Designing a minibinder against a Methanocalculus zinc-binding protein

The target is a zinc-binding protein from Methanocalculus, possibly a single domain of it: MSYTIITCSGISNTGKLTTRSAALLYQRCAGEIDCCIPATRECEVIDEVLRHTEELLILDGCTDCCALKKIHHLQRRPDHHIIATECGIVKNGMKEPTFSEIEELTAVIQKRIKRG

The starting minibinder is: DEIAEKVKILAMIFNFFLFFQSPEERIEVISLRFKLRKIAKGKIKVDKEELKKLLEKAEKIEKRYNEILKKKFFLKNN

Modelled complex:
Amino acid sequence: MSYTIITCSGISNTGKLTTRSAALLYQRCAGEIDCCIPATRECEVIDEVLRHTEELLILDGCTDCCALKKIHHLQRRPDHHIIATECGIVKNGMKEPTFSEIEELTAVIQKRIKRG
Amino acid sequence: DEIAEKVKILAMIFNFFLFFQSPEERIEVISLRFKLRKIAKGKIKVDKEELKKLLEKAEKIEKRYNEILKKKFFLKNN
């Protein structure tokens, strides 16, 4: 089973965290992750990625759900939606995410992917 | 293992050359990358003639961006 991860990739600590955790997952779980792409990419590009997607995971930094909103605008539904602040990670301005936060979110996502 | 190599190259081209790609070029690279990856994983089957065409297309894309890379490195290393 293969995943595409679409990240919020916002400028908040939790938004930057989505970018960092997706990158780490792609490195560690290459057999399970086909593509990681930020929601900020062109709609045409995201549509083409989605056309080839088996499982879609949406990774948002906070309850603003920027990535989910983008996918809904493209009339798609995620198979999984993870919000970093709902995983115990605290939104803290525009600070860089810590390595501990990156590892924690990455572990949550890995467990979700491995459940299938 | 030629399929897996081309998939890695296409992923690198998509990510590294983002600013030099039109939307159409990005879609072409993504589409081919995913199709080759599915073939490599055994998710879809294509006959030999179709596979040959896909690999030739990947090689053309690779050569194009290798030429662009050579130009940028020569300019950068002046």
């Amino acid at each position: 089973m293969s995943y595409t991860i679409i990240t919020c990739s916002g400028i908040s600590n939790t938004g930057k965290l989505t970018t960092r955790s997706a990158a780490l997952l792609y490195q560690r779980c290459a057999g399970e992750i086909d593509c990681c792409i930020p929601a900020t990419r062109e709609c045409e590009v995201i549509d083409e990625v989605l056309r080839h997607t088996e499982e879609l995971l949406i990774l948002d930094g906070c309850t603003d759900c920027c990535a989910l909103k983008k996918i809904h605008h493209l009339q798609r539904r995620p198979d999984h939606h993870i919000i970093a602040t709902e995983c115990g990670i605290v939104k803290n301005g525009m600070k860089e995410p810590t390595f501990s936060e990156i590892e924690e979110l990455t572990a949550v996502i890995q467990k979700r992917i491995k459940r299938g | 293992d030629e399929i897996a190599e081309k998939v890695k190259i296409l992923a690198m081209i998509f990510n590294f050359f983002l600013f030099f790609q039109s939307p159409e070029e990005r879609i072409e690279v993504i589409s081919l990358r995913f199709k080759l990856r599915k073939i490599a994983k055994g998710k879809i089957k294509v006959d030999k003639e179709e596979l040959k065409k896909l690999l030739e297309k990947a090689e053309k894309i690779e050569k194009r961006y290798n030429e662009i890379l050579k130009k940028k490195f020569f300019l950068k290393n002046n």

Nothing here has been measured, and every structure and outcome comes from a prediction model.

Round 1. The swap I30T, in the binder's second helix, makes binding less likely by the model. Threonine keeps isoleucine's branched shape but is smaller and more polar. Neither design can be placed on the target with confidence, so there are no contacts to explain the difference. The starting sequence remains the current lead.

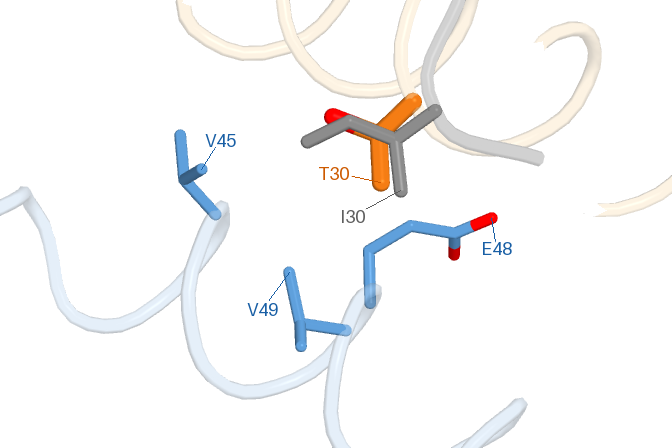
I30T beside target V45, E48 and V49, with the old side chain in gray, the new one in orange and target residues in blue. Only one of the repeated predictions is pictured each time, with dashes for its possible hydrogen bonds; a bond that most other predictions lack is treated as absent in the text.

Round 2. With R26G, also in the second helix, the design is more likely to bind, by the model, and becomes the current lead. There is now a pose to interpret, in which G26 just grazes target V45. Glycine has no side chain to offer, so the gain probably comes from removing a long, charged one that kept the helix from approaching the target.

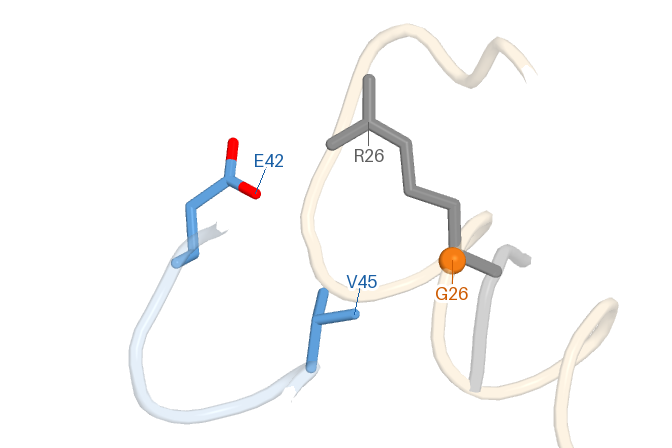
R26G with target E42 and V45.

Round 3. Q21A, in the loop between the first two helices, comes with R33L in the second helix. The predicted chance of binding rises, and both are carried forward. Q21 had no stable contact, whereas A21 makes a backbone hydrogen bond with target R41. R33 hydrogen-bonded to target Y26 and the backbone of D34; L33 instead rests against C35, whose fairly nonpolar side chain suits leucine. Binder N15 also gains contact with target C35, and binder F19 with C36 and P38. The helices seem to sit better on this strand, though this round cannot divide the credit.

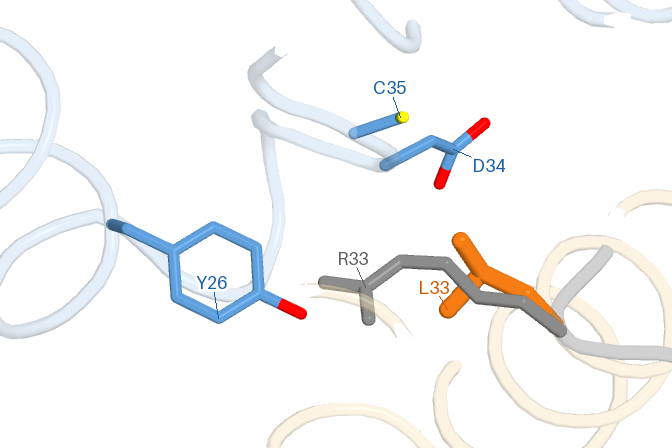
R33L with target Y26, D34 and C35.

Round 4. N15Y and L18I in the first helix, together with F34M in the second, give a design the model finds less likely to bind. Y15 reaches across target T19, A22, Y26 and C36 to P38 and hydrogen-bonds to T7, but gives up asparagine's bond to the C36 backbone. I18 keeps its backbone bond with target R41 and adds packing on I37 and P38. M34 loses the contact phenylalanine made with target V49. The lost interactions may matter more than the added ones, and the current lead stands.

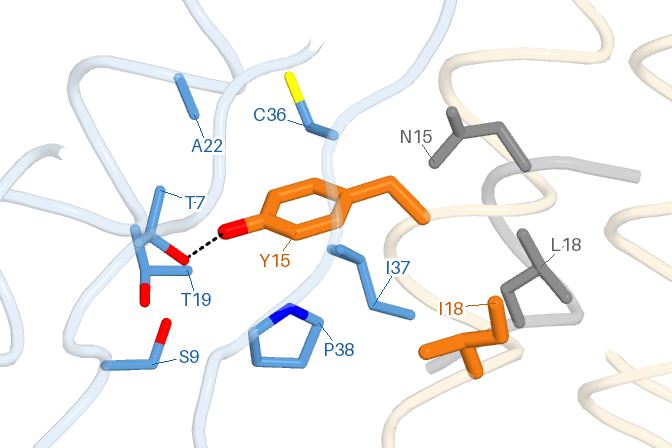
N15Y and L18I with target residues including T7, T19, A22, C36, I37 and P38.

Round 5. A21S is paired with R37K in the second helix, and binding becomes much less likely in the model. The pose shifts, and S21 no longer bonds with target R41. Binder R37 formed a salt bridge with target D34 and hydrogen bonds to the backbone of A30 and I33, while K37 only leans on D34. Lysine preserves the charge but lacks arginine's broad, flat array of hydrogen-bond donors. Either swap could be responsible, and neither is kept.

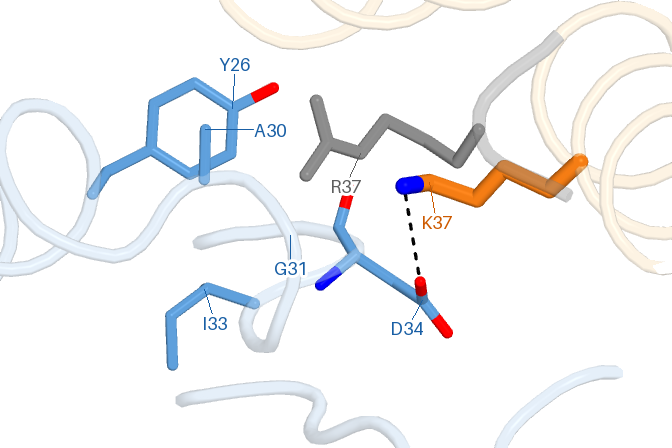
R37K with target Y26, A30, G31, I33 and D34.

Round 6. M12F, in the first helix, sharply lowers the predicted likelihood of binding and is dropped. M12 lay against target Y26, but F12 finds no lasting contact, and binder N15 loses its packing on Y26 and C35 too. One might expect two aromatic rings to pair well. More probably, flexible methionine fits around the tyrosine where a rigid ring cannot.

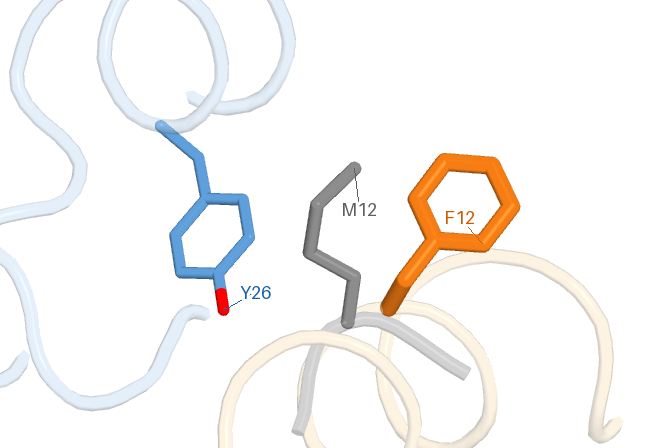
M12F with target Y26.

Round 7. Next comes I30N, which the model rates far less likely to bind. Like I30, N30 touches target E48 and V49, and it even adds a hydrogen bond to the E48 backbone. However, binder N15 and F19 lose contacts with the target's C35 and C36. A polar amide is probably a poor partner for this greasy patch of helix, which would also fit the threonine result. Isoleucine stays.

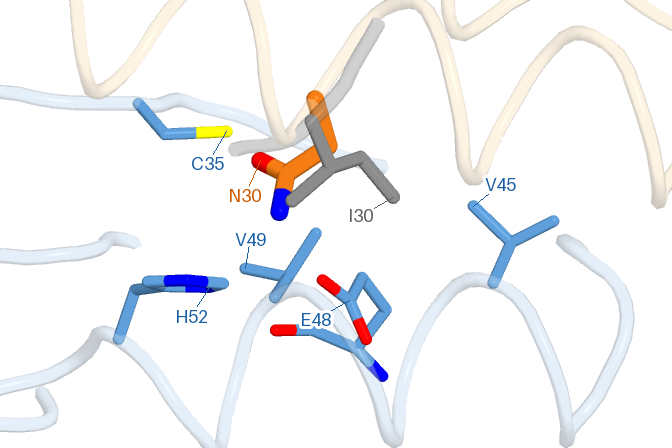
I30N with target C35, V45, E48, V49 and H52.

Round 8. K38R, in the second helix, makes the design more likely to bind, according to the model, and gives a new current lead. K38 had no consistent partner. R38 packs against target D34, forms salt bridges with D34 and E54, and hydrogen-bonds to the backbone of H52. Neighbouring binder R37 moves onto target Y26 and A30, trading its backbone bond from A30 to Y26, while binder L33 slips off C35. Since the charge is unchanged, the benefit likely lies in arginine's reach and hydrogen-bonding geometry.

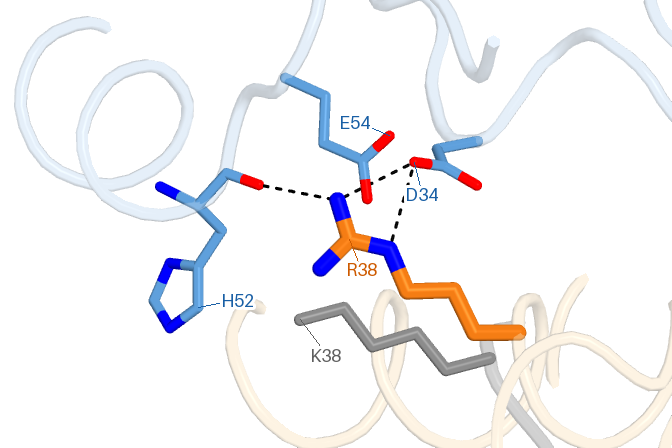
K38R with target D34, H52 and E54.

Round 9. This round combines F19H in the first helix, K41A in the second and I61L in the third. Binding is predicted to be more likely, and all of them enter the current lead. H19 keeps only the P38 part of phenylalanine's contact with target C36, I37 and P38. A41 surrenders lysine's salt bridge to target D34 and its bonds to S2 and the G31 backbone, though binder K43 now takes up a bond to that backbone. Binder R38 loses its bridge to target E54, and position 61 stays clear of the interface. The contacts do not explain this gain.

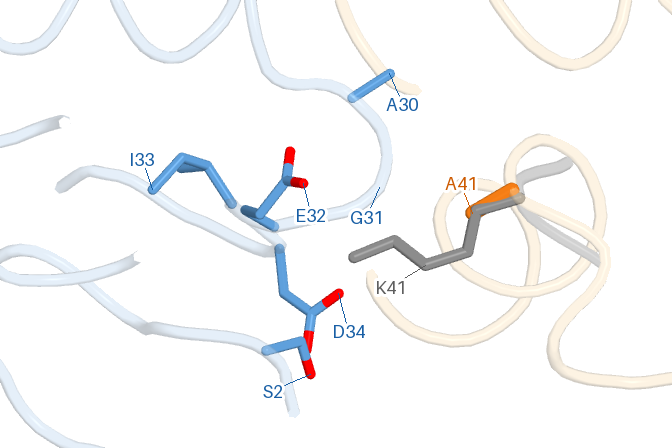
K41A with target S2, A30, G31, E32, I33 and D34.

Round 10. R37K and R38K, along with K52L in the third helix, leave the design less likely to bind in the model's view, so none is retained. K37 still bonds to the target backbone, at A30 and I33, but loses its hold on Y26. K38 loses both target D34 and H52, and binder position 52 has no steady contact before or after. The result agrees with round 8 in favoring arginine at 38, although the swaps are not separated here.

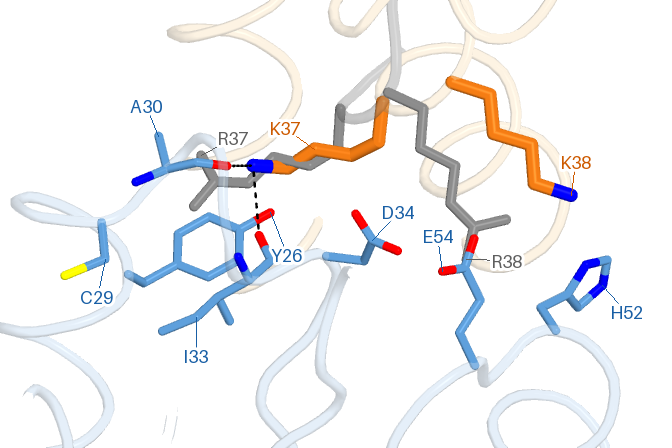
R37K and R38K with target residues including Y26, A30, I33, D34, H52 and E54.

Round 11. For S31R, in the second helix, the computed chance of binding falls, and serine stays. S31 only brushed target H52, whereas R31 packs on E48 and forms a salt bridge with it. Meanwhile binder I27 loses target V45, I30 loses H52, and A11 loses its backbone bond with Y26. An exposed salt bridge often earns little, and this one seems to come at the expense of close packing.

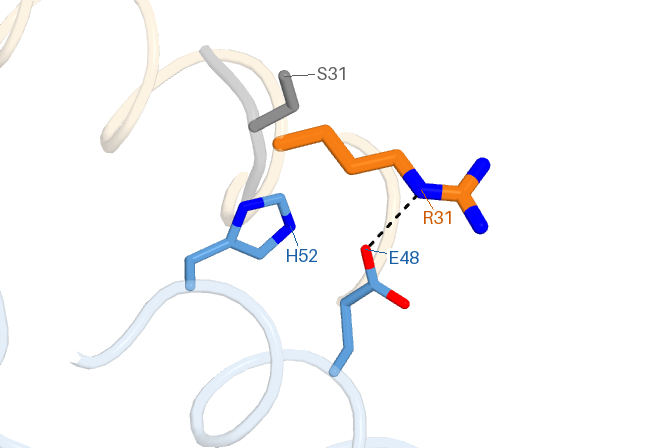
S31R with target E48 and H52.

Round 12. The swap I30V leaves the design about as likely to bind, by the model, and the current lead is unchanged. V30 covers the same target residues as isoleucine, E48, V49 and H52, and binder S31 settles against H52. Valine is nearly the same shape as threonine, so the contrast with round 1 suggests that nonpolar character matters more than exact size, though that round used a different background.

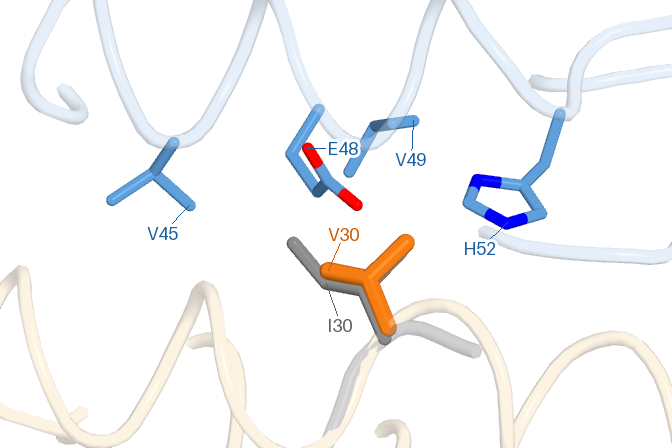
I30V with target V45, E48, V49 and H52.

Round 13. S31I, L33Y and R38M, all in the second helix, together make predicted binding far less likely. I31 gains contact with target E48. L33, which in the current lead is back against target C35, becomes a tyrosine that hardly reaches D34. M38 cannot replace arginine's salt bridge and backbone bond, and finds no partner. Binder M12, I30 and F34 also lose some packing. Losing R38 is a plausible cause, but the bulkier residues may contribute, and the set is discarded.

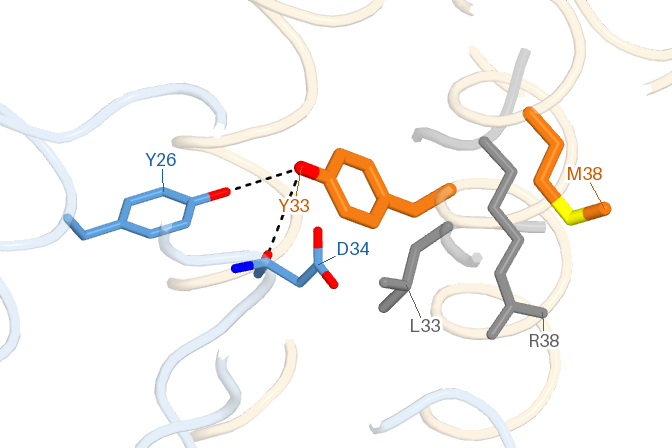
R38M and L33Y with target Y26 and D34, the earlier binder laid onto the variant's pose.

Round 14. I27S, F34E and R37I are tried together along the second helix. The model considers this design much less likely to bind and places it differently, with none of the new residues in stable contact. I27 had covered target E44, V45 and E48, F34 had lain across D34, C35, V49 and H52, and R37 had bonded to the Y26 and I33 backbone. The swaps remove nonpolar surface and hydrogen-bond donors at once, and put an acid where it would face target D34. The current lead holds.

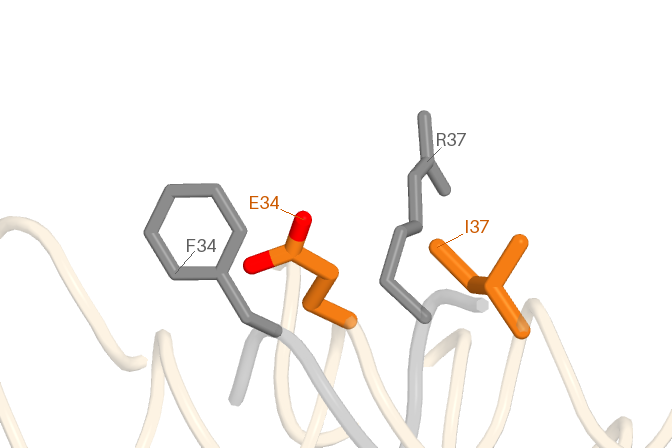
F34E and R37I, with the earlier binder laid onto the variant's pose and no target residue near enough to draw.

Round 15. A21Q restores the original loop residue, and the modelled likelihood of binding drops steeply. The design, which had a backbone bond from A21 to target R41, no longer has any reliable pose. This lone swap shows that alanine matters in the current lead, and it stays. With the serine variant in mind, a small nonpolar side chain probably lets the loop lie close to the target.

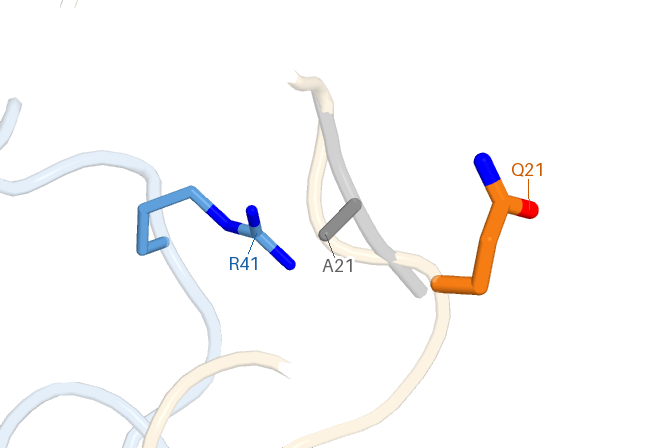
A21Q with target R41, the variant laid onto the earlier design's pose.

Round 16. D47S, in the loop before the third helix, and N66Y, within that helix, make no real difference to how likely the model thinks binding is. Neither position has a persistent contact with the target before or after, which fits the flat result. They are not carried forward.

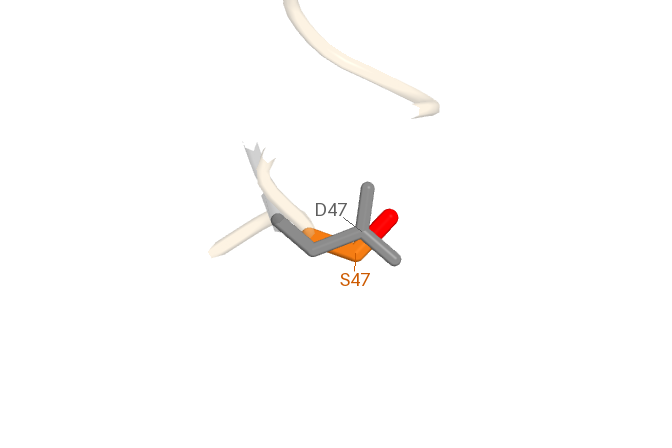
D47S, with no target residue near enough to draw.

Round 17. With N15H, F34A and R37M, the design is far less likely to bind by the model, so the current lead is kept. The binder adopts another pose. H15 touches target Q27, where asparagine had packed on Y26 and bonded to the C36 backbone, and A34 and M37 make no lasting contact. As in round 14, replacing F34 and R37 together accompanies loss of the original pose, suggesting that at least one of them anchors it.

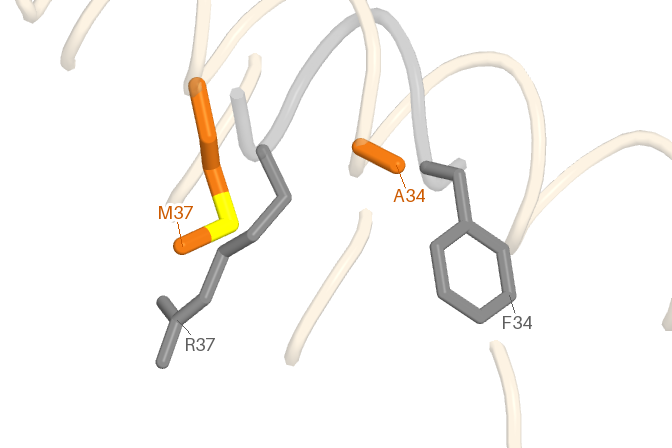
F34A and R37M, with the earlier binder laid onto the variant's pose and no target residue near enough to draw.

Round 18. A11E, in the first helix, brings a large fall in the predicted chance of binding and is set aside. A11 made a backbone hydrogen bond with target Y26, which E11 scarcely touches. The pose slides, parting binder M12 from target Y26, N15 from the C36 backbone and I30 from H52. A larger, charged side chain probably cannot be accommodated so close to the tyrosine.

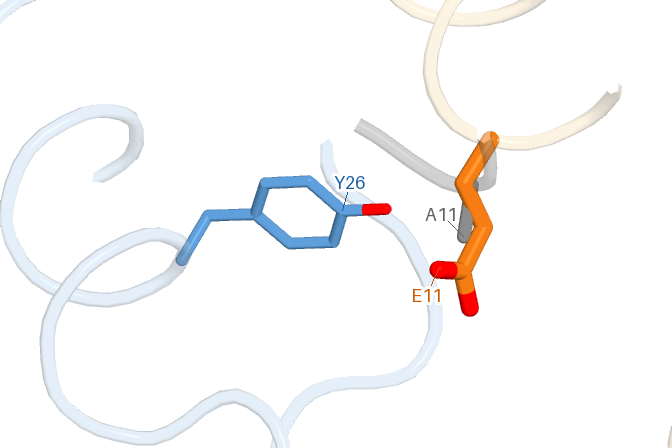
A11E with target Y26.

Round 19. I30M and R38D in the second helix are joined by K43V in the following loop. By the model, binding is much less likely, and no trustworthy pose remains. I30 had packed on target E48, V49 and H52, R38 had paired with D34, and K43 had bonded to the G31 backbone. Aspartate at 38 would be expected to repel target D34, but the other swaps may share the blame. None is kept.

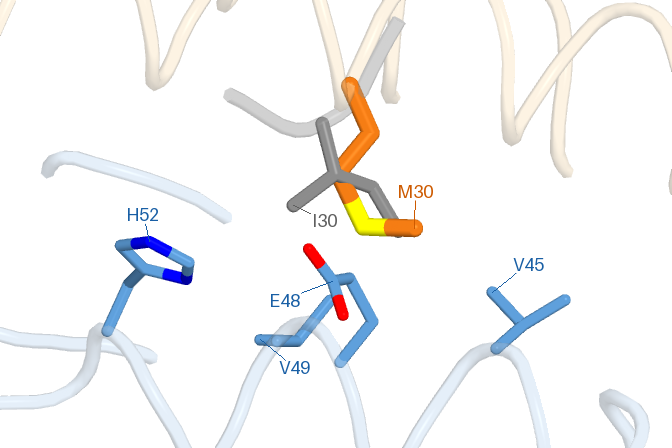
I30M with target V45, E48, V49 and H52.

The best design overall is the one from round 9, carrying F19H, Q21A, R26G, R33L, K38R, K41A and I61L. The model gives it a confident interface and finds it far more likely to bind than the start.

Its sequence is: DEIAEKVKILAMIFNFFLHFASPEEGIEVISLLFKLRRIAAGKIKVDKEELKKLLEKAEKLEKRYNEILKKKFFLKNN

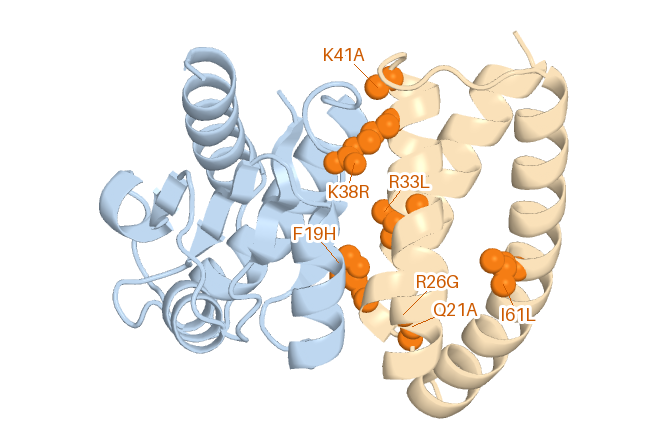
The whole final complex, with the target in pale blue, the binder in pale orange and the side chains that differ from the start as orange spheres.

The predictions favor a binder whose first two helices lie along the target's C35 to P38 strand and the helices beside it. Around target Y26, they prefer small A11 and flexible M12, with N15 bonding to the target's C36 backbone. Binder L18 and H19 cover target I37 and P38, while the backbones of L18 and A21 meet target R41, with alanine the preferred residue at 21.

On the second helix, the model favors glycine over arginine at 26 and a branched nonpolar residue, isoleucine or valine, at 30. Binder P23, I27 and I30 follow the target surface from E42 to H52, and L33 and F34 cover target C35. Near target D34 the preference turns to arginine, most clearly at 38 and probably at 37, where it can also bond to exposed backbone. Binder K43 adds a bond at target G31. The support for I27, L33, F34 and R37 comes from contacts and combined swaps, so their individual importance is less certain.

The predictions argue against glutamate at 11, an aromatic ring at 12, glutamine at 21, polar residues at 30, a long side chain at 31, and giving up arginine at 38. Above all, they do not reward a new hydrogen bond or salt bridge that comes with the loss of packing elsewhere.